# A nanobody at the Glu-rich loop of an actinomycete oxidase-like protein

The middle glutamate of three in a row marks this site, on an acidic loop beside a patch of strand and helix rich in nonpolar side chains. The target is a pyridoxamine 5'-phosphate oxidase N-terminal domain-containing protein from Actinomycetes, and the binder is a 119-residue nanobody.

Target sequence: MATTSDPNASTGVPAQAASPTGPTARATGTTDDLRPGPDSAATWGEFVGADPDFSGVVGAAFRAHRHHVLATIRKDGAPRVSGTEVDFRGDEMLFGSMPGARKARDLQRDPRFALHAMPGDTSMQPGDVKISGLALEVRDKAELSRLLGPEEEVGEGVHVFRVLLTDAVLTTVEGDELVVRTWRPATGVREIRRQG

Starting nanobody: DVQLVESGGGLVQAGGSLRLSCAASGFTFSNHEMYWGRQAPGKGREWVSGIPKYGELKAYASSVKGRFTISRDNAKNTLYLQMNNLKPEDTALYYCAKYSQFRGGKYYWGQGTQVTVSS

A model of the two together, with the target as the first chain:
């Protein structure tokens, strides 16, 4: 009787364990050195370049309010939600964190995040927007100066994260249909419609 | 090099109006949420009004809502406070402030401009 040749020691997926997404807080180099390839994740500017109209809608949602809902991964794998502010600087989408905040430690360990734009009120325009991706901490002083400008003061111990998008999702109601549009770097926008 | 220079204060009769300006330099003005605060003699600094860097959700302290209007001109790097129907209680040193999440949520404050409302 044949038993499985891979009972438990090799059931883990090596690709996820080998992912370069988890550099330590003391890692050297710029975030460009640490990012995955462009078909896996995109800067804000790459997203805008790929689809100006869709990124315009996504960007408008994040510009409409100061605070949005950030999801990060706790040490034990459980979800954490927190408020976060988004800053657009040229071709980059950034957010910060207070020194020693739990969400910052989460991202230093595992840079995966999701970010939901603050939902609208009864007007429901233009719909619900969220993004997912990697938030890479920017530690290099020359990189901080380039991203924020040479005159921007960064507070002692404050964390700065550069967003790389793996997807952006817009959900709207159009007539009687729920319409979900998902952008990914490799595929562009794909649309699913469901009767309401 | 952050500079916030307030102007437009002065002596005014109750019921009058003033328009305060804050000239900003040393940073990219449009990247920052901006505020007005005030400090009356013998009191702590009080938040008055704020204007976001994005969007149009302006905020006001209840004591000034309906009488004061905050605005900004990003092309001129200038923040404004239009103050109408002034009351003696509005007498204070008025400060402009900028906010940055990357400074740990701290504010830079200007030197202030004095507003004195006589009865």
């Amino acid at each position: 009787m044949a038993t499985t040749s891979d009972p438990n020691a090799s059931t883990g997926v090596p690709a996820q364990a080998a992912s370069p997404t988890g550099p330590t807080a003391r890692a050297t180099g710029t975030t460009d050195d640490l990012r995955p390839g462009p078909d896996s994740a995109a800067t804000w500017g790459e997203f805008v370049g790929a689809d100006p109209d869709f990124s315009g809608v996504v960007g408008a949602a994040f510009r409409a309010h100061r605070h949005h809902v950030l999801a990060t991964i706790r040490k034990d794998g459980a979800p954490r939600v927190s408020g976060t502010e988004v800053d657009f600087r040229g071709d980059e989408m950034l957010f910060g964190s207070m020194p020693g905040a739990r969400k910052a430690r989460d991202l230093q360990r595992d840079p995966r995040f999701a970010l939901h734009a603050m939902p609208g009120d009864t007007s429901m325009q233009p719909g619900d927007v969220k993004i997912s991706g990697l938030a890479l901490e920017v530690r290099d002083k020359a990189e901080l100066s380039r991203l924020l400008g040479p005159e921007e003061e960064v507070g002692e111990g404050v964390h700065v994260f550069r967003v790389l998008l793996t997807d952006a999702v817009l959900t709207t109601v159009e007539g009687d249909e729920l319409v979900v549009r998902t952008w990914r770097p490799a595929t562009g926008v794909r649309e699913i419609r469901r009767q309401g | 090099d952050v500079q916030l220079v307030e102007s437009g204060g002065g002596l005014v009769q109750a019921g009058g109006s003033l328009r305060l300006s804050c000239a900003a330099s040393g940073f990219t003005f449009s990247n920052h949420e901006m505020y007005w605060g005030r400090q009356a003699p013998g009191k702590g600094r009080e938040w008055v009004s704020g204007i976001p860097k994005y969007g149009e959700l302006k905020a006001y302290a209840s004591s000034v809502k309906g009488r004061f209007t905050i605005s900004r001109d990003n092309a001129k790097n200038t923040l404004y406070l239009q103050m109408n129907n002034l009351k003696p209680e509005d007498t204070a040193l008025y400060y402009c402030a900028k906010y940055s999440q990357f400074r740990g949520g701290k504010y830079y404050w200007g030197q202030g401009t004095q507003v004195t409302v006589s009865s």

Every verdict on binding here is computed from predicted structures, and nothing is measured. Numbering runs sequentially along each chain, without an antibody scheme. Each variant is made from the best design so far, called the incumbent.

## CDR1 and CDR3 along the acidic loop

Variant 1 is H32Y, in CDR1, where His32 hydrogen-bonds to target Glu152. The replacement is expected to help, and it enters the incumbent. Tyr32 keeps the bond and also rests against Glu152, as binder Phe102 now does. Nearby, binder Phe27 trades its backbone bond to target Glu151 for packing. The larger ring probably covers the glutamate better while still offering a polar partner.

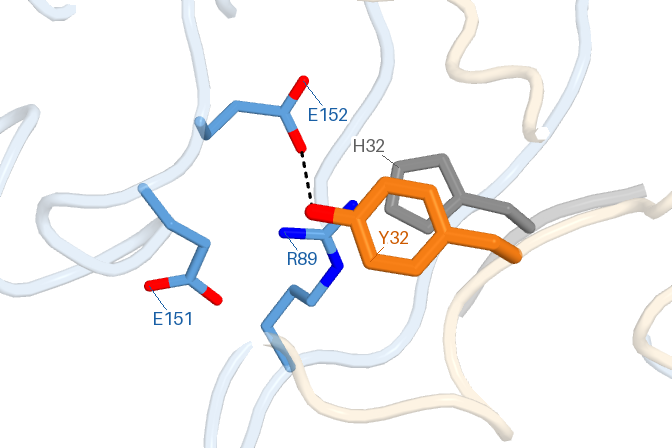
H32Y beside target Arg89, Glu151 and Glu152, with the old side chain gray, the new one orange and target residues blue. In every panel, a dashed line is a polar contact in that particular model; the text counts only contacts that most of the models share.

Variant 2, G104A, adds a methyl group to a CDR3 glycine that grazes target Met98 and Val158. The predicted effect is neutral, so Gly104 stays. Ala104 only brushes target Gly155, and the methyl seems to find little to engage.

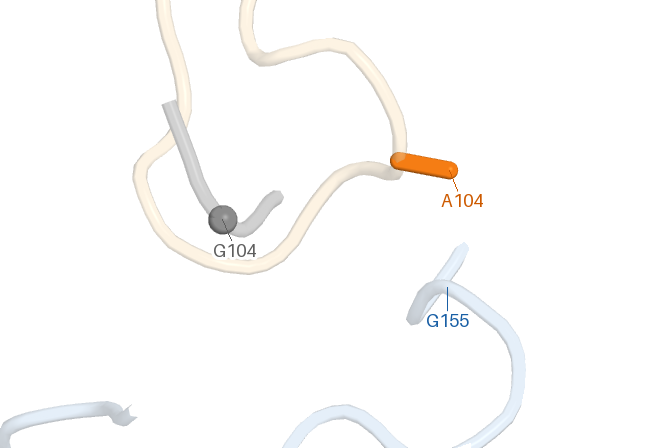
G104A near target Gly155, with the old binder laid onto the new pose.

Variant 3 is Y32T+F102Y. Binder Tyr32 holds target Glu152, while Phe102 in CDR3 nestles among target Asp87, Leu94, Phe95, Gly96, Leu148, Glu152 and Val160, its backbone bonded to that of Gly155. The pair is expected to hurt badly. The pose shifts, and Thr32 has no lasting contact. Tyr102 hydrogen-bonds to Asp87 and reaches target Val154 but leaves Leu94 and Phe95. Either the missing ring at 32 or a hydroxyl in a largely nonpolar pocket could be responsible.

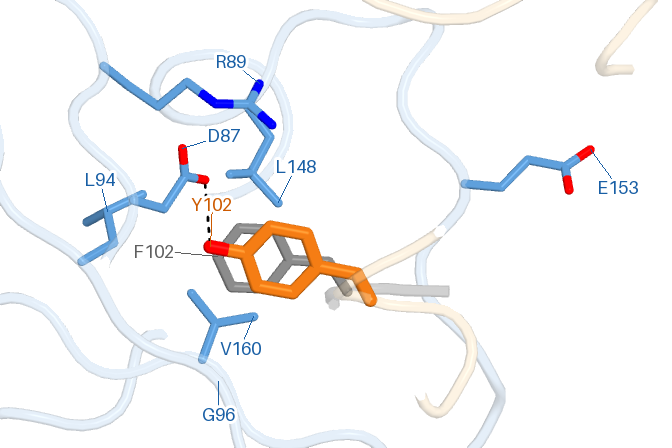
F102Y among target Asp87, Leu94, Gly96, Leu148 and Val160.

Variant 4, S100R, replaces a CDR3 serine that hydrogen-bonds to target Glu152. The predicted effect is strongly negative. The nanobody can no longer be placed reliably, so there are no new contacts to read. Although a positive charge looks suited to an acidic loop, arginine may simply be too long for this spot.

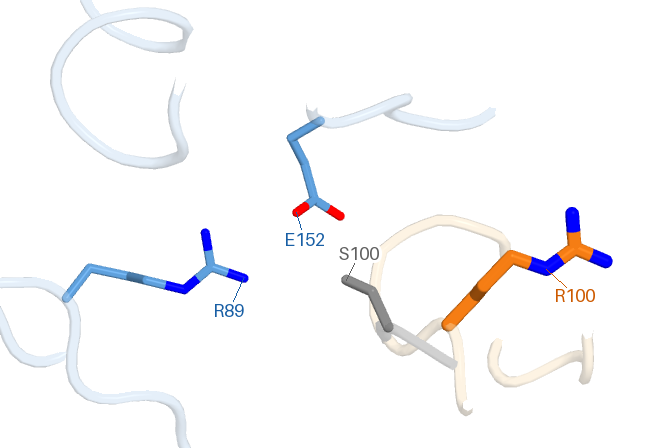
S100R with target Arg89 and Glu152.

In variant 5, S100A+F102H alters both the serine bonded to target Glu152 and the ring seated against Leu94, Leu148 and Val160. This is expected to hurt severely, and no trustworthy binding arrangement emerges. Alanine lacks the hydroxyl, and histidine is smaller and more polar than phenylalanine, but their shares of the loss cannot be separated.

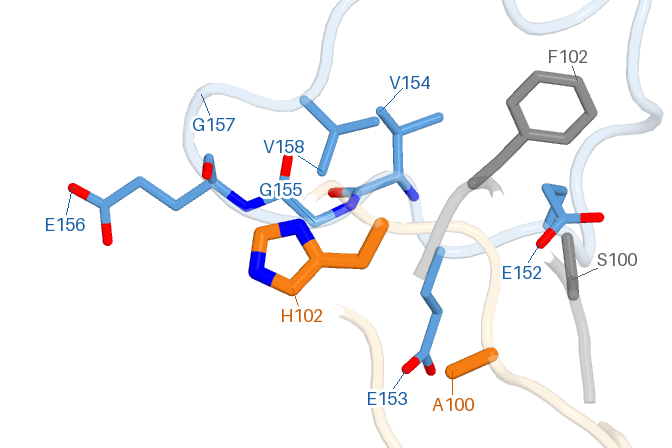
S100A+F102H laid onto the earlier design's pose, beside target residues Glu152 through Val158.

Variant 6, R103S, shortens a CDR3 arginine that lies against target Glu153 and forms a salt bridge with it. The predicted effect is positive, and Ser103 joins Tyr32 in the incumbent. The serine merely skims target Glu152, Glu153 and Gly155. Elsewhere, target Glu85 gains a salt bridge to binder Lys53, loses its bond to binder Tyr99 and lies near the like charge of binder Glu33. These contacts do not clearly explain the gain, though a small residue may let CDR3 settle more easily.

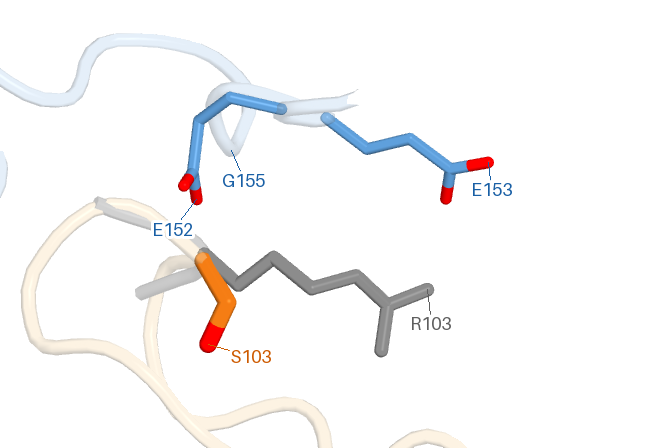
R103S beside target Glu152, Glu153 and Gly155.

Variant 7, Y32D, removes the ring that covers and hydrogen-bonds to target Glu152. It is expected to hurt. Asp32 puts a negative charge close to that glutamate, and binder Phe102 loses its own contact there. Repulsion and lost packing are the likely causes.

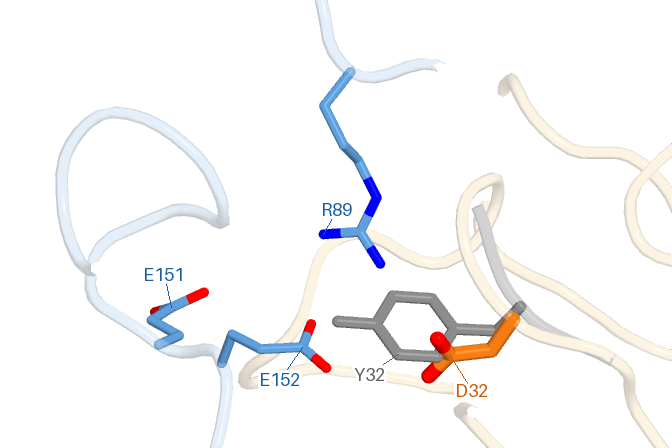
Y32D with target Arg89, Glu151 and Glu152.

Variant 8 is T28K, at a CDR1 threonine in glancing contact with target Glu151. It is expected to make no real difference, and Thr28 is retained. Lys28 finds no stable partner, which suggests that merely placing a positive charge near the acidic loop achieves little.

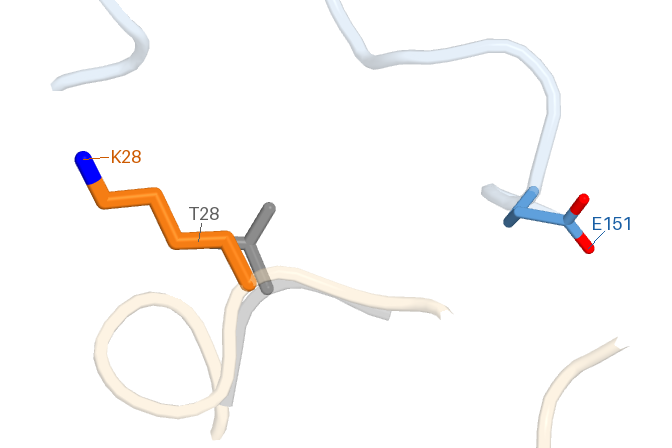
T28K near target Glu151.

## The nonpolar pocket and the strands beside CDR2

Variant 9 carries F102V alone. In the incumbent, Phe102 fills the pocket around target Leu94, Phe95, Leu148 and Val160 and also touches Arg89. The predicted effect is large and negative, leaving no dependable model of the complex. Valine is nonpolar too, so the pocket appears to need the reach or flat shape of the ring as well.

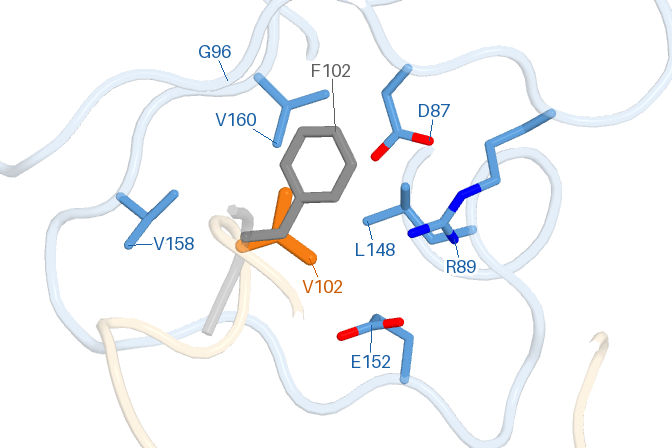
F102V among target Asp87, Arg89, Gly96, Leu148 and Val160.

Variant 10, Y54R+F102L, changes that pocket residue together with Tyr54 in CDR2, which leans on target Arg63 and Phe88 and bonds to the Phe88 backbone. The combination is expected to hurt greatly, and the binder's placement becomes uncertain. Leucine may fill the pocket poorly, and Arg54 may be repelled by Arg63, but neither effect is isolated.

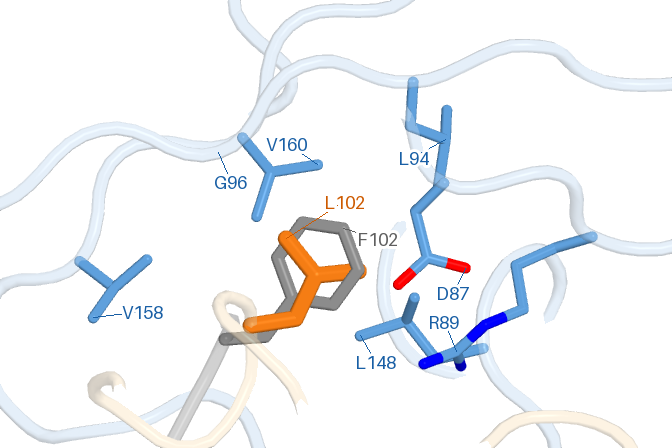
F102L with target Asp87, Leu94, Gly96, Leu148 and Val160.

Variant 11 is G55A+Q101Y. Binder Gly55 shares a backbone hydrogen bond with target Arg63. Binder Gln101 lies against target Glu85 and Phe95, bonding to Asp87 and to the backbones of Glu85 and Gly96. Here the predicted effect is negative. Ala55 loses steady contact, while Tyr101 sits against Glu85 and Gly96 and keeps only the bond to Gly96. Glycine's flexibility or glutamine's ability to both donate and accept through its amide could be what is missed.

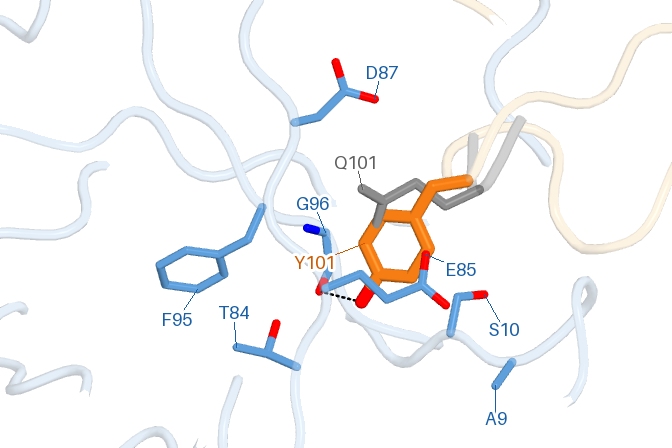
Q101Y beside target Glu85, Asp87, Phe95 and Gly96.

## CDR3 on either side of the pocket

Variant 12, S103D, replaces the serine that lightly touches target Glu152, Glu153 and Gly155. It is expected to hurt substantially. The complex has no reliable geometry, plausibly because the new carboxylate is repelled by the run of glutamates.

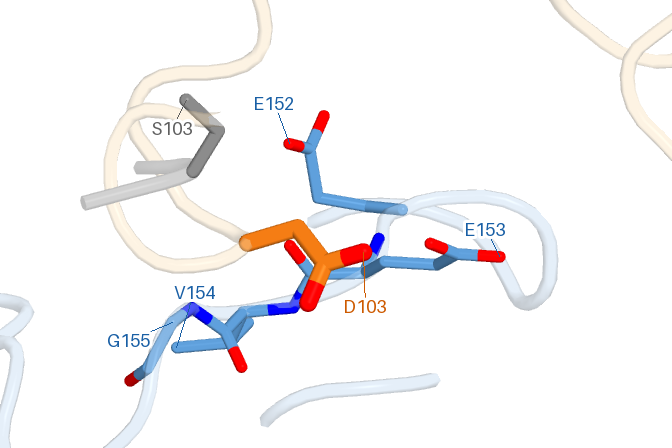
S103D laid onto the earlier design's pose, near target Glu152, Glu153, Val154 and Gly155.

Variant 13, Y54L+F102D, exchanges the binder ring resting on target Arg63 and Phe88 and the one occupying the pocket. The predicted effect is sharply negative, with no credible docked arrangement. Burying a charge among target Leu94, Leu148 and Val160 is probably costly, although losing Tyr54 may contribute.

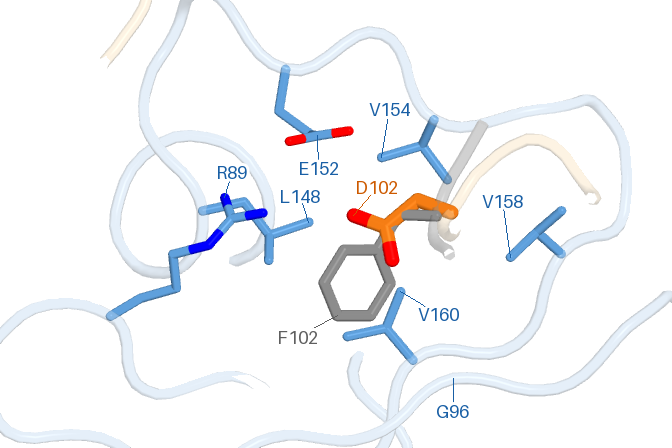
F102D laid onto the earlier design's pose, among target Arg89, Gly96, Leu148, Glu152 and Val160.

Variant 14, S100H, returns to the serine bonded to target Glu152. The replacement is expected to hurt. His100 preserves the bond and adds packing, yet binder Phe27, Lys53 and Phe102 lose contacts with target Glu151, Glu85 and Arg89, respectively. As with arginine, extra bulk at 100 seems to disturb the wider fit.

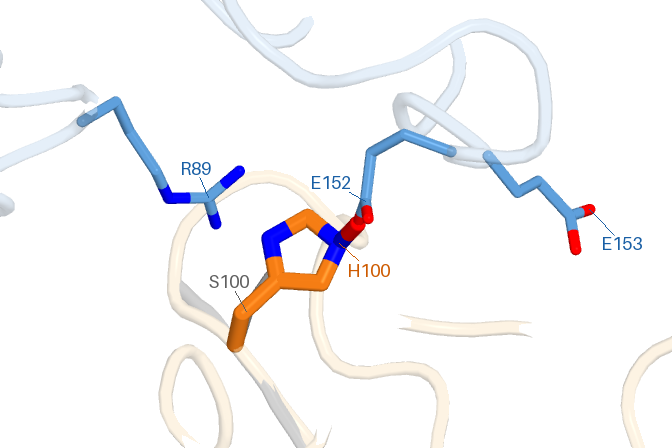
S100H with target Arg89, Glu152 and Glu153.

Variant 15, S103Y, puts a ring where serine only skirts the acidic loop. Its predicted effect is strongly negative. Tyr103 lies against target Glu153 and hydrogen-bonds to it, and binder Thr28 and Tyr99 gain bonds to target Glu151 and Glu85. Binder Lys53 loses its bridge to Glu85, and Phe102 leaves target Arg89. The contacts alone do not account for so large a drop, but tyrosine and arginine both trail serine, suggesting that bulk is unwelcome here.

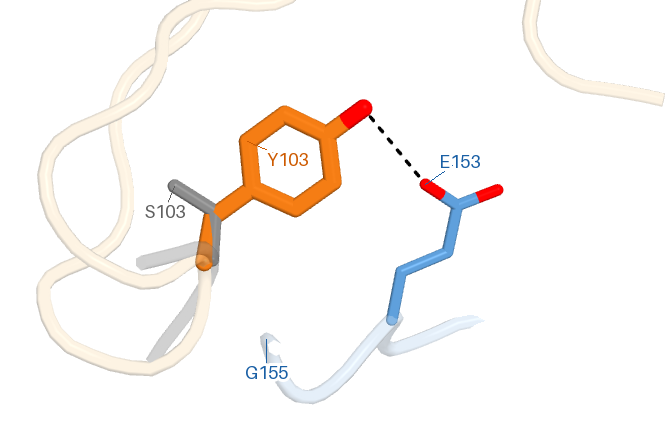
S103Y beside target Glu153 and Gly155.

## The CDR1 and CDR2 edges

Variant 16 is F27M+P52D. Phe27 in CDR1 rests on target Glu151, while Pro52 in CDR2 has no regular contact with the target. Together they are expected to help, and both are kept. Met27 still meets Glu151, and Asp52 just reaches target Arg63. Binder Tyr32 and the Thr28 backbone gain bonds to Glu151, and binder Asn31 gains a backbone bond to target Arg89. In exchange, binder Lys53, Tyr54 and Gln101 lose polar links to target Glu85, Phe88 and Asp87, respectively. A flexible methionine may let CDR1 sit closer, or aspartate may complement Arg63, but neither can be credited alone.

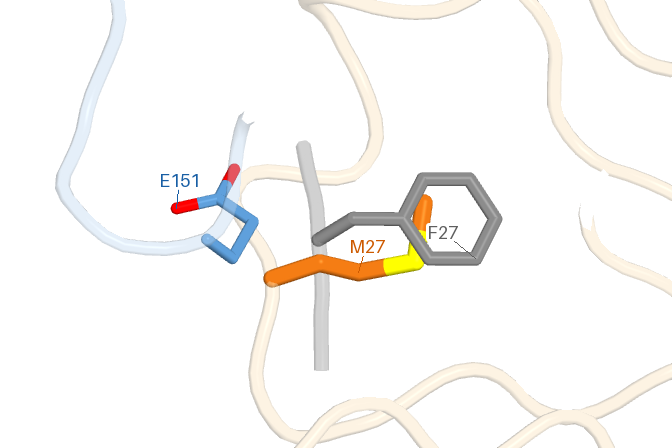
F27M next to target Glu151.

## The interface as a whole

The best design overall carries F27M+H32Y+P52D+R103S. It is predicted to bind far better than the starting nanobody, and its interface is modelled with confidence.

Final sequence: DVQLVESGGGLVQAGGSLRLSCAASGMTFSNYEMYWGRQAPGKGREWVSGIDKYGELKAYASSVKGRFTISRDNAKNTLYLQMNNLKPEDTALYYCAKYSQFSGGKYYWGQGTQVTVSS

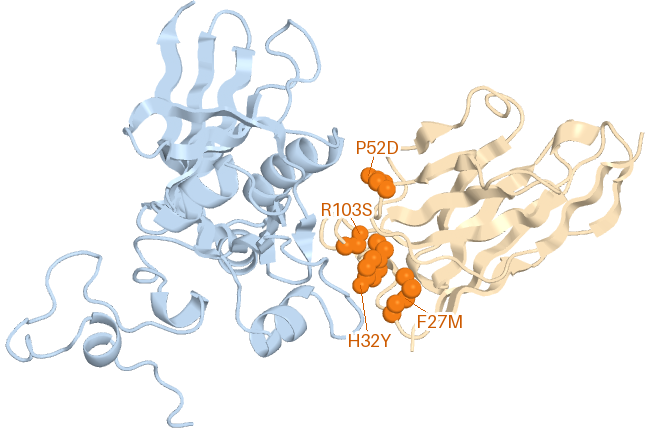
The final complex, with the target pale blue, the binder pale orange and side chains that differ from the start as orange spheres.

The predictions favor phenylalanine at binder position 102, filling the pocket around target Leu94, Phe95, Leu148 and Val160 while its backbone pairs with Gly155. Every variant that changes it fares far worse, although only valine is tested alone. Around it they favor small, uncharged residues: Ser100 bonding to target Glu152, and Ser103 making little contact. Gln101 supplies bonds to the target backbone, though the evidence for keeping it comes from a paired replacement.

In CDR1, the preference is for Tyr32, which both covers and hydrogen-bonds to target Glu151 and Glu152. Met27 and Asp52 are supported as a pair. Across the site, the model has binder Tyr54 against target Arg63, with untested salt bridges from binder Glu33, Lys53 and Glu56 to target Arg66, Asp87 and Arg63.

The predictions argue against acidic residues at binder positions 32 and 103, bulk at 100 or 103, and a smaller side chain at 102. Positive charge at 28, 100 or 103 brings no predicted benefit despite the nearby glutamates. Along this loop, they favor neutral hydrogen-bonding side chains of a size that fits.